Designing a minibinder against a Bacteroidota FAD-binding protein

A glutamate sits on a strand among the largely nonpolar residues of this site, near a glycine-rich loop and a helical stretch bearing tryptophan and phenylalanines. The target is an FAD-binding FR-type domain-containing protein from Bacteroidota, possibly just one domain of it, and the binder is a 67-residue minibinder. All structures and outcomes here are predictions from a structural model, unverified by experiment.

Target sequence: MPKTPKWMADAFEALFSGSYHPVQVTYTEMLTKTFKKVRFEGDLSKIKKHFSAGNIIEFRVSDTQFRHYTPSYFNQEKGVCEVLFYVHNQGVGSKWVEQLKVGDNYKLIGPGGKTALRTDVDFHFIFGDETSLGLMECLTREIPENYYCLAELDDKNLNIADELDFEIETCKKSTINKAQYAIEKTKEFLNNYQGNKENIAFYLTGNAKSIANLRNTLTKLGINQKTQIQTEPYWVEGKQGL

Starting binder: DDKKKKKLEKKMKKLLEKAKKELKKHGDDDEDEFDLFRPYRDLMYFIYDLASSGDFDDAFDEIDDFL

A model of the two together, with the target as the first chain:
């Protein structure tokens, strides 16, 4: 059970108040039935860590629970953070997202985490699912042409592609062999890639088991896990959050 | 078992006090505060998950090993 007692969550907020930044919801839009774009604004200029595309933030989504997200847009100087939320109607996080409305006040926690845009490579391979589209937008804003985004999406969510400002390739999810179809697409990509495969950065995000399976395939194909692969698991089956 | 839950709460408060002390040791560098507190919170999630599964002895051992 990924929960913290309320007294402990309150104590964390008090202890680490320097990482809790007041923000207000200033814009919301349902881009499709399952994707909600939300803009948060506040004074973010005092955050000492500069945001790097791919970094995460958190929200306390209940008295007892936290969820982390990758902003689709983050500007510390202007005090603006945008998140593209996947609304799947399951659990505390999705319920919290559904209730977000203009004028609501929250505390943005972070930014932080290990995932960040690589600037020392020739090409970017970005994998994920519905939970990853914000990360894909954030990264591709910094990468004009040298990227490949691969998203395993449920059929009901395919219409989000028309709303995105970046190119994605989609594939089906597999319930038996997690990431099976993404692995097939990845092998096609690598077979057709004309550049130096050692200079590709891989960002594997979304479902933890999909990430593990794709990472294992990449390493068997000669991709160096330590120097080329970053992972950001957002969820796993049977857990309420990561 | 209310007795074990109360013991767990007591030990978790000690863990939180240790986290406060460790943060103070790095205290003038606020830029990594988020990355500093997440491991403590993740450890506490893990410990509560052990206790929720009925593994209180394992949960107490994890706290005591950290302390």
């Amino acid at each position: 059970m990924p929960k913290t007692p309320k007294w402990m969550a309150d104590a964390f907020e008090a202890l680490f108040s320097g990482s809790y930044h007041p923000v207000q919801v200033t814009y919301t839009e349902m881009l499709t039935k399952t994707f909600k774009k939300v803009r948060f604004e506040g004074d973010l200029s005092k955050i000492k860590k500069h945001f790097s595309a791919g970094n995460i933030i958190e929200f306390r989504v209940s008295d007892t629970q936290f969820r982390h997200y990758t902003p689709s847009y983050f500007n510390q100087e202007k005090g603006v953070c945008e998140v593209l939320f996947y609304v799947h109607n399951q659990g505390v996080g999705s319920k919290w997202v559904e209730q977000l409305k203009v004028g609501d006040n929250y505390k943005l926690i972070g930014p932080g985490g290990k995932t960040a845009l690589r600037t020392d490579v020739d090409f970017h391979f970005i994998f994920g699912d519905e939970t990853s589209l914000g990360l894909m937008e954030c990264l591709t804003r910094e990468i004009p042409e040298n990227y490949y985004c691969l998203a395993e999406l449920d059929d009901k969510n395919l219409n989000i592609a028309d709303e995105l400002d970046f190119e994605i390739e989609t594939c089906k999810k597999s319930t038996i062999n997690k990431a099976q179809y993404a692995i097939e697409k990845t092998k096609e990509f690598l077979n057709n890639y004309q550049g130096n495969k050692e200079n590709i950065a891989f960002y594997l995000t979304g479902n933890a088991k999909s990430i593990a399976n794709l990472r294992n395939t990449l390493t068997k194909l000669g991709i160096n896990q330590k120097t080329q692969i970053q992972t950001e698991p957002y969820w796993v089956e049977g857990k309420q959050g990561l | 078992d209310d007795k074990k839950k109360k013991k767990l709460e007591k030990k978790m408060k000690k863990l939180l006090e240790k986290a406060k002390k460790e943060l103070k040791k790095h205290g003038d560098d606020d830029e990594d505060e988020f990355d500093l507190f997440r491991p403590y919170r993740d450890l506490m999630y893990f410990i509560y998950d052990l206790a929720s599964s009925g593994d209180f002895d394992d949960a107490f051992d994890e706290i005591d090993d950290f302390l």

At the outset, binder helix 1 lies along the target's W7 to F16, and the following loop reaches target K48 and K49. Helix 2 meets the glycine-rich loop and that glutamate, E58. Each trial modifies the working design, the best so far, and is compared with it. Changes always refer to binder residues.

Trial 1, E33→L/D35→H/Y45→F, is predicted to diminish binding. In helix 2, E33 hydrogen-bonds to target S19 and D35 to the backbone of target G113, while Y45 only grazes the target. The variant cannot be placed reliably. Disturbed hydrogen bonds may be responsible, but the three changes cannot be separated.

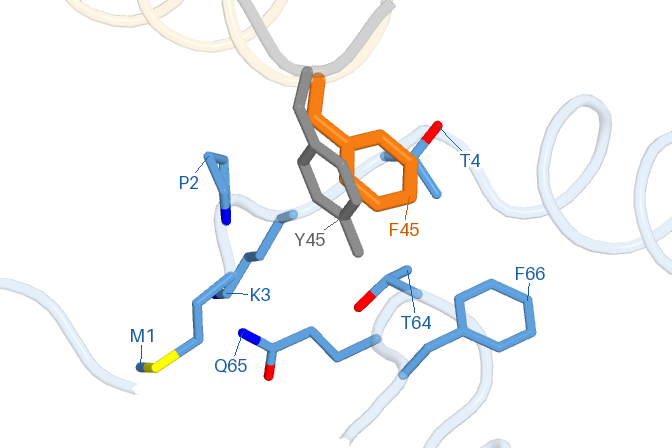
Y45→F near target M1, T4, T64 and F66, with the old side chain gray, the new one orange and target residues blue. Each close-up shows one of several predicted models, with close polar atoms joined by dashes; the text counts only contacts that most of the models share.

With L16→S/E31→D/E33→I in trial 2, computed binding goes down. Binder L16, in helix 1, rests against target A11, F12 and L15, loop residue E31 against target K48 and K49, and E33 against target F16 and G18. No dependable complex emerges. A small polar serine may suit that greasy helical surface poorly, though the other changes could contribute.

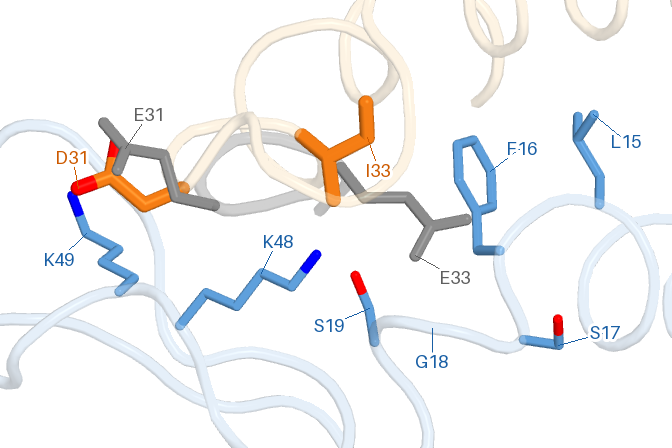
E33→I and E31→D beside target F16, S19, K48 and K49.

Trial 3, E9→V/Y45→Q, leaves computed binding about level. Binder E9 lies against target W7, which valine only brushes. Glutamine at 45 gains a hydrogen bond to target T4, while the one from binder E33 to target S19 disappears. Gains and losses may cancel, and the starting sequence remains the working design.

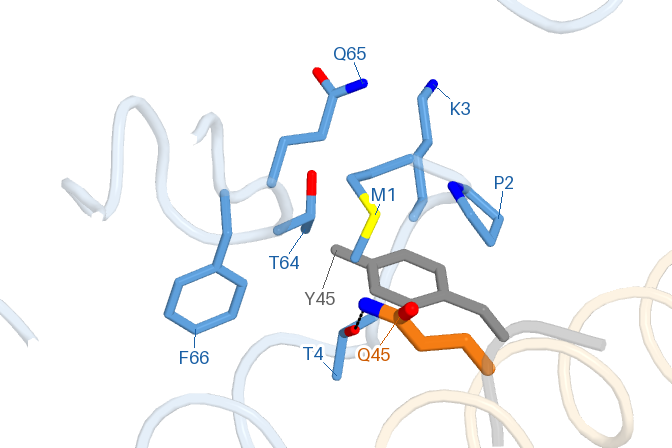
Y45→Q among target M1, T4, T64 and F66.

In trial 4, L16→I/D28→K/Y40→F is predicted to boost binding. Binder Y40 in helix 2 has no stable contact, whereas phenylalanine settles against target F12, L15 and F16. Dropping the hydroxyl plausibly lets the ring join this nonpolar patch, although that change is not tested alone. Binder I16 keeps only target A11, K28 gives up a faint touch on target K48, and E33 loses its hydrogen bond to target S19. All three changes are carried forward.

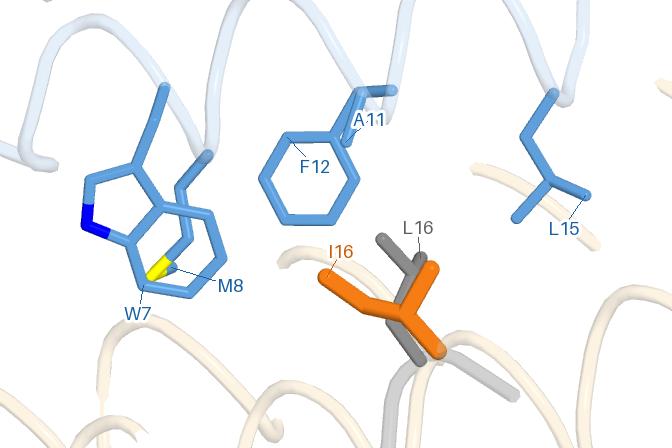
L16→I facing target W7, M8, A11, F12 and L15.

Trial 5, I16→Y/D29→V, underperforms in silico. Binder I16 contacts target A11, and D29 in the loop leans on target K48. The variant's position is uncertain. Tyrosine may be too bulky between the helices, or the loop may miss having an acid beside the target lysine.

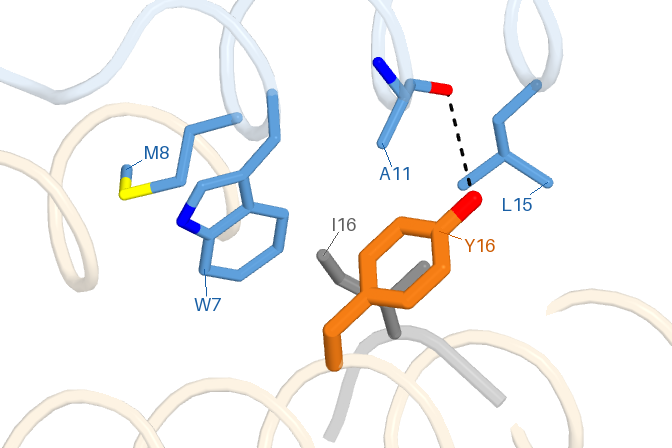
I16→Y next to target W7, M8, A11 and L15.

M12→N/F34→Q, in trial 6, sends computed binding sharply down. Binder M12 touches target M8. F34, early in helix 2, nestles among target I56, E58 and I109 through G112, with a backbone hydrogen bond to target S19. No trustworthy arrangement is found for the variant. Both changes trade nonpolar side chains for amides, which probably fit these surfaces badly.

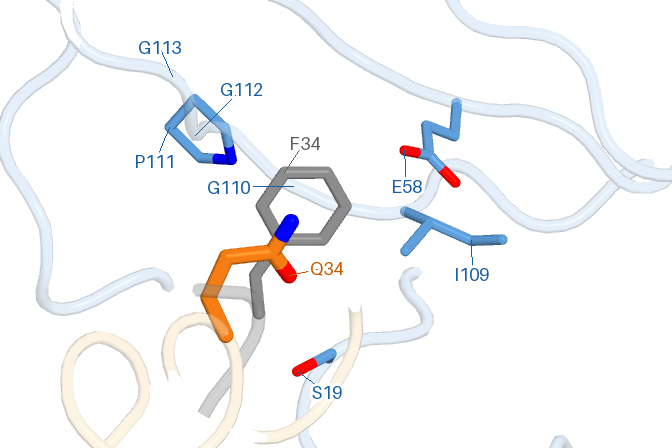
F34→Q with target S19, E58 and I109 through G113.

Trial 7, E9→G/L36→Y/R38→A, is predicted to be very harmful. Binder R38 lies on target I56, forms a salt bridge with E58 and hydrogen-bonds to the backbone of L242. Binder E9 contacts target W7, and L36 skims target F16. The new contacts are unresolved, but alanine cannot replace arginine's polar interactions, and glycine may also loosen helix 1.

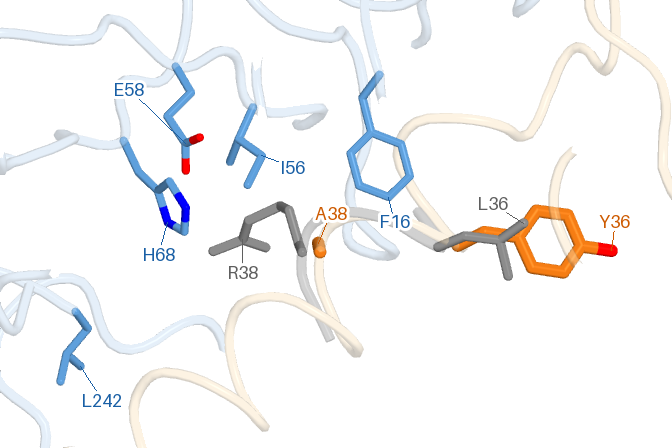
R38→A and L36→Y near target F16, I56, E58, H68 and L242.

In trial 8, Y45→F/D65→K makes computed binding go up. Binder Y45 contacts target T4 and F12, while phenylalanine reaches target M1, T4, M8 and F66, mostly nonpolar neighbors that should suit a ring without a hydroxyl. Position 65 in helix 3 has no lasting contact either way, so F45 is the likelier contributor, though it does not rescue the combination in trial 1. Nearby contacts shift too, with binder K20 gaining a hydrogen bond to the backbone of target L15. Both changes enter the working design.

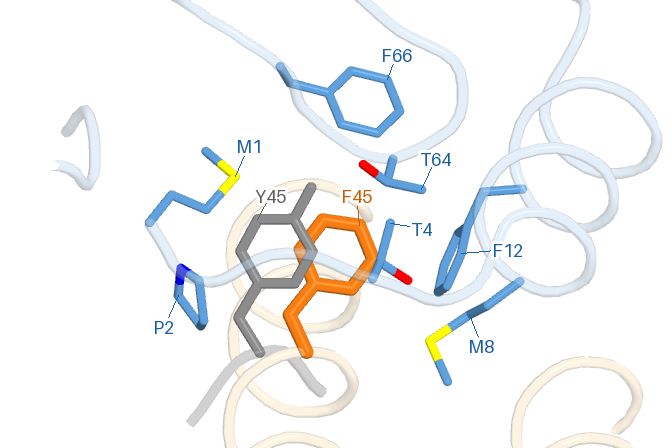
Y45→F surrounded by target M1, T4, M8, F12 and F66.

Trial 9, E33→S/F34→R/R41→P, is predicted to diminish binding greatly. It replaces binder E33 beside target F16, puts a charge where F34 meets the strands and glycine-rich loop, and removes R41, which touches target F12 and pairs with E58. Proline is also likely to distort helix 2. The model cannot dock this variant convincingly, and any of the changes could be the cause.

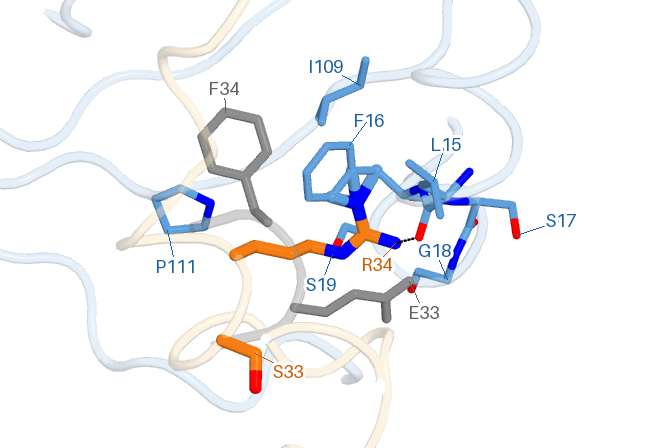
F34→R and E33→S by target F16, S19, I109 and P111.

R41→Y/F45→Y underperforms by a wide margin in silico in trial 10. Tyrosine cannot reproduce the salt bridge from binder R41 to target E58, and the hydroxyl returns at 45, beside target M8 and F66. No reliable placement results. Since earlier working designs accommodate Y45, suspicion falls more on position 41 or on the pairing.

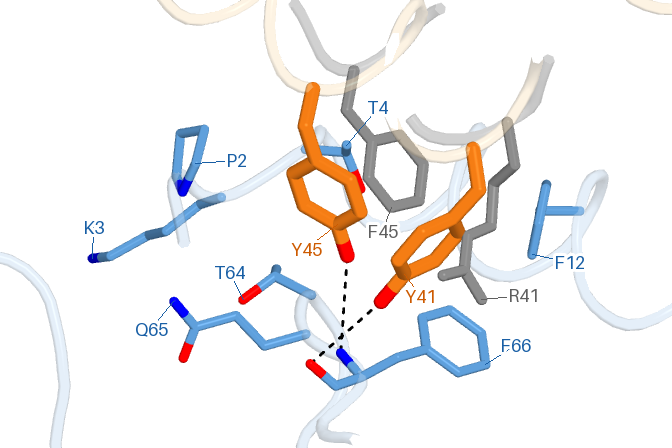
F45→Y and R41→Y near target T4, F12, T64 and F66.

Trial 11, R41→K/M44→A, is predicted to be helpful. Lysine preserves the salt bridge to target E58 and leans on target F66 in place of F12. Alanine at 44, although smaller than methionine, touches target M8 as well as F12. Binder M12 gains target W7 and binder I16 gains target M8 and A11, while binder K20 and D35 shed some contact. Less bulk may let the helices sit closer. Both changes are kept.

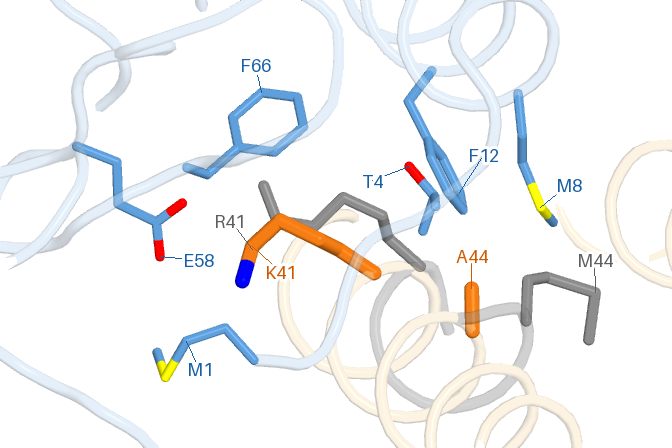
R41→K and M44→A opposite target M8, F12, E58 and F66.

With E33→Q/F34→M/Y48→L in trial 12, computed binding goes down steeply. In the working design, E33 hydrogen-bonds to the backbone of target G18 and S19, F34 sits against the glycine-rich loop, and Y48 covers target T4, P5 and M8. The variant has no well-defined position. Methionine and leucine are nonpolar, so the result hints that ring shape matters, although the lost charge at 33 could too.

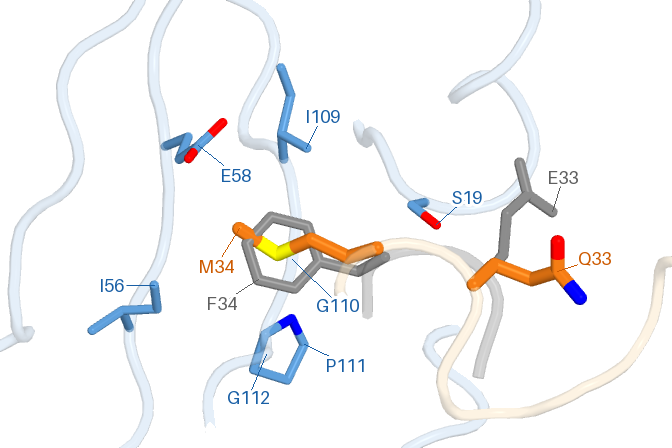
F34→M and E33→Q beside target S19, I56, E58 and I109 through G112.

Trial 13, F37→I/A44→K, is predicted to be strongly harmful. Binder F37 reaches target F12, F16, F66 and I109, and A44 faces target M8 and F12. There is no credible complex to inspect. A long charged lysine in the tight nonpolar space at 44 is a plausible cause, but its effect is not separated from that of isoleucine.

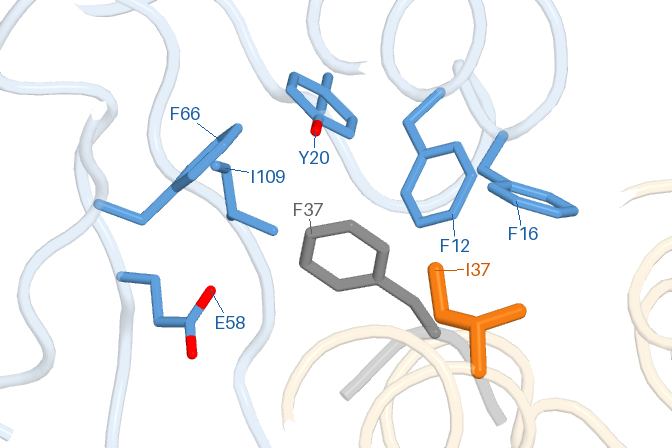
F37→I amid target F12, F16, Y20, F66 and I109.

In trial 14, D35→V/L36→F heavily underperforms in silico. Binder D35 makes a salt bridge with target K49 and a hydrogen bond to the backbone of G113, whereas valine merely grazes target G112. Phenylalanine at 36 loses leucine's contact with target F16. Contacts elsewhere are both gained and lost, so the missing polar links offer the simplest explanation, though an unproven one.

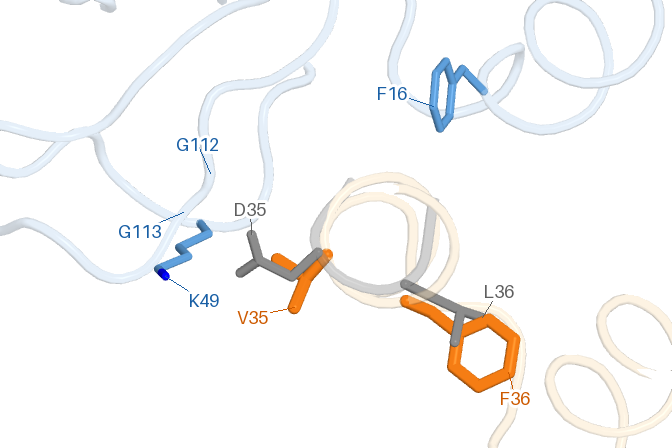
D35→V and L36→F with target F16, K49, G112 and G113.

Trial 15, F37→V/P39→F, outperforms the working design in silico. Valine keeps target F16 and adds L15, but gives up F12, F66 and I109. Binder F34 gains target F16 and S19, and helix 1 trades some contacts. Position 39 has no persistent target contact before or after. The contacts alone do not explain the gain, though replacing a proline may steady helix 2. Both changes are adopted.

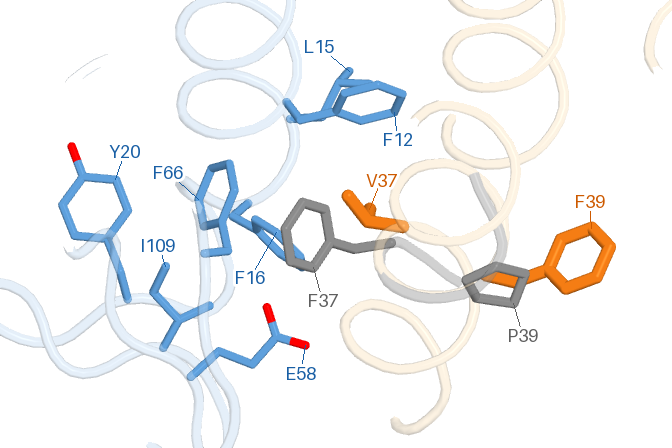
F37→V and P39→F shown with target F12, L15, F16, F66 and I109.

E9→W/M12→F, in trial 16, is predicted to diminish binding severely. Tryptophan at 9 still touches target W7 but lacks glutamate's hydrogen bond to it. Phenylalanine at 12 retains target W7 and M8 and adds target F12. Meanwhile binder K13 and I16 both lose target W7, which suggests that the larger rings disturb how helix 1 sits.

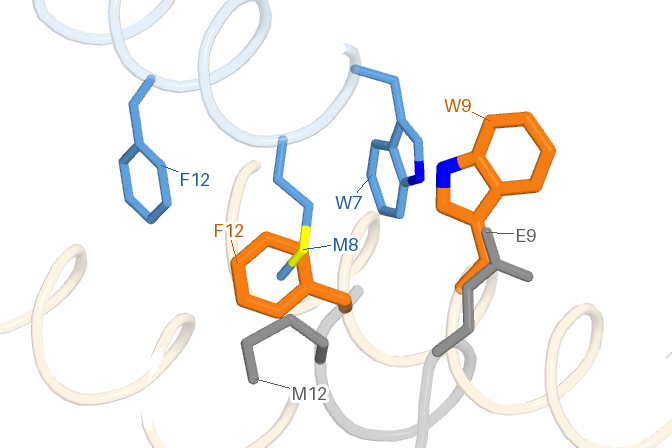
M12→F and E9→W against target W7, M8 and F12.

The best design overall comes from trial 15 and carries L16→I/D28→K/F37→V/P39→F/Y40→F/R41→K/M44→A/Y45→F/D65→K. Its computed binding is far better than that of the starting binder, and its interface is modelled with confidence.

Final binder: DDKKKKKLEKKMKKLIEKAKKELKKHGKDDEDEFDLVRFFKDLAFFIYDLASSGDFDDAFDEIDKFL

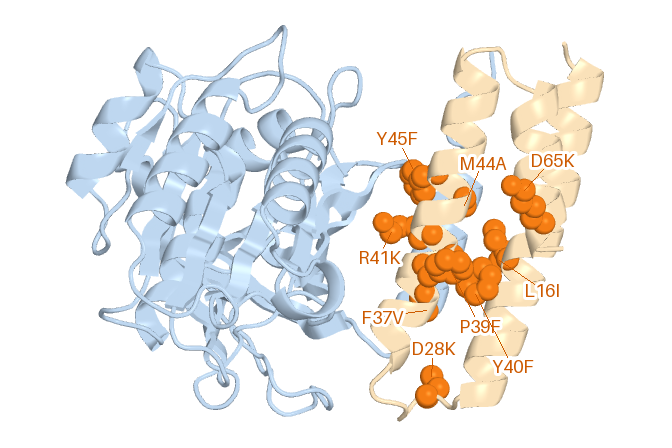
The whole final complex, with the target pale blue, the binder pale orange and side chains that differ from the start as orange spheres.

The predictions favor a binder whose helix 2 carries most of the interface, although every lesson here comes from combined changes. They favor phenylalanine at binder position 34 against target I56, I109 and the glycine-rich loop, and positive side chains at 38 and 41, here arginine and lysine, paired with target E58. An aspartate at 35 supplies a hydrogen bond to the backbone of target G113. At the edges, binder D29 and D49 form salt bridges with target K48 and K239.

Across the target's N-terminal region and F66, the preferred binder surface is largely nonpolar, with phenylalanines at 40 and 45, tyrosine at 48, and the smaller valine and alanine at 37 and 44. Helix 1 fits around target W7 with E9, M12, K13 and I16. The predictions argue against replacing binder F34 or D35, removing either positive charge near target E58, putting lysine at 44, or crowding positions 9, 12 and 16 with aromatic rings. Proline within helix 2 is probably also best avoided.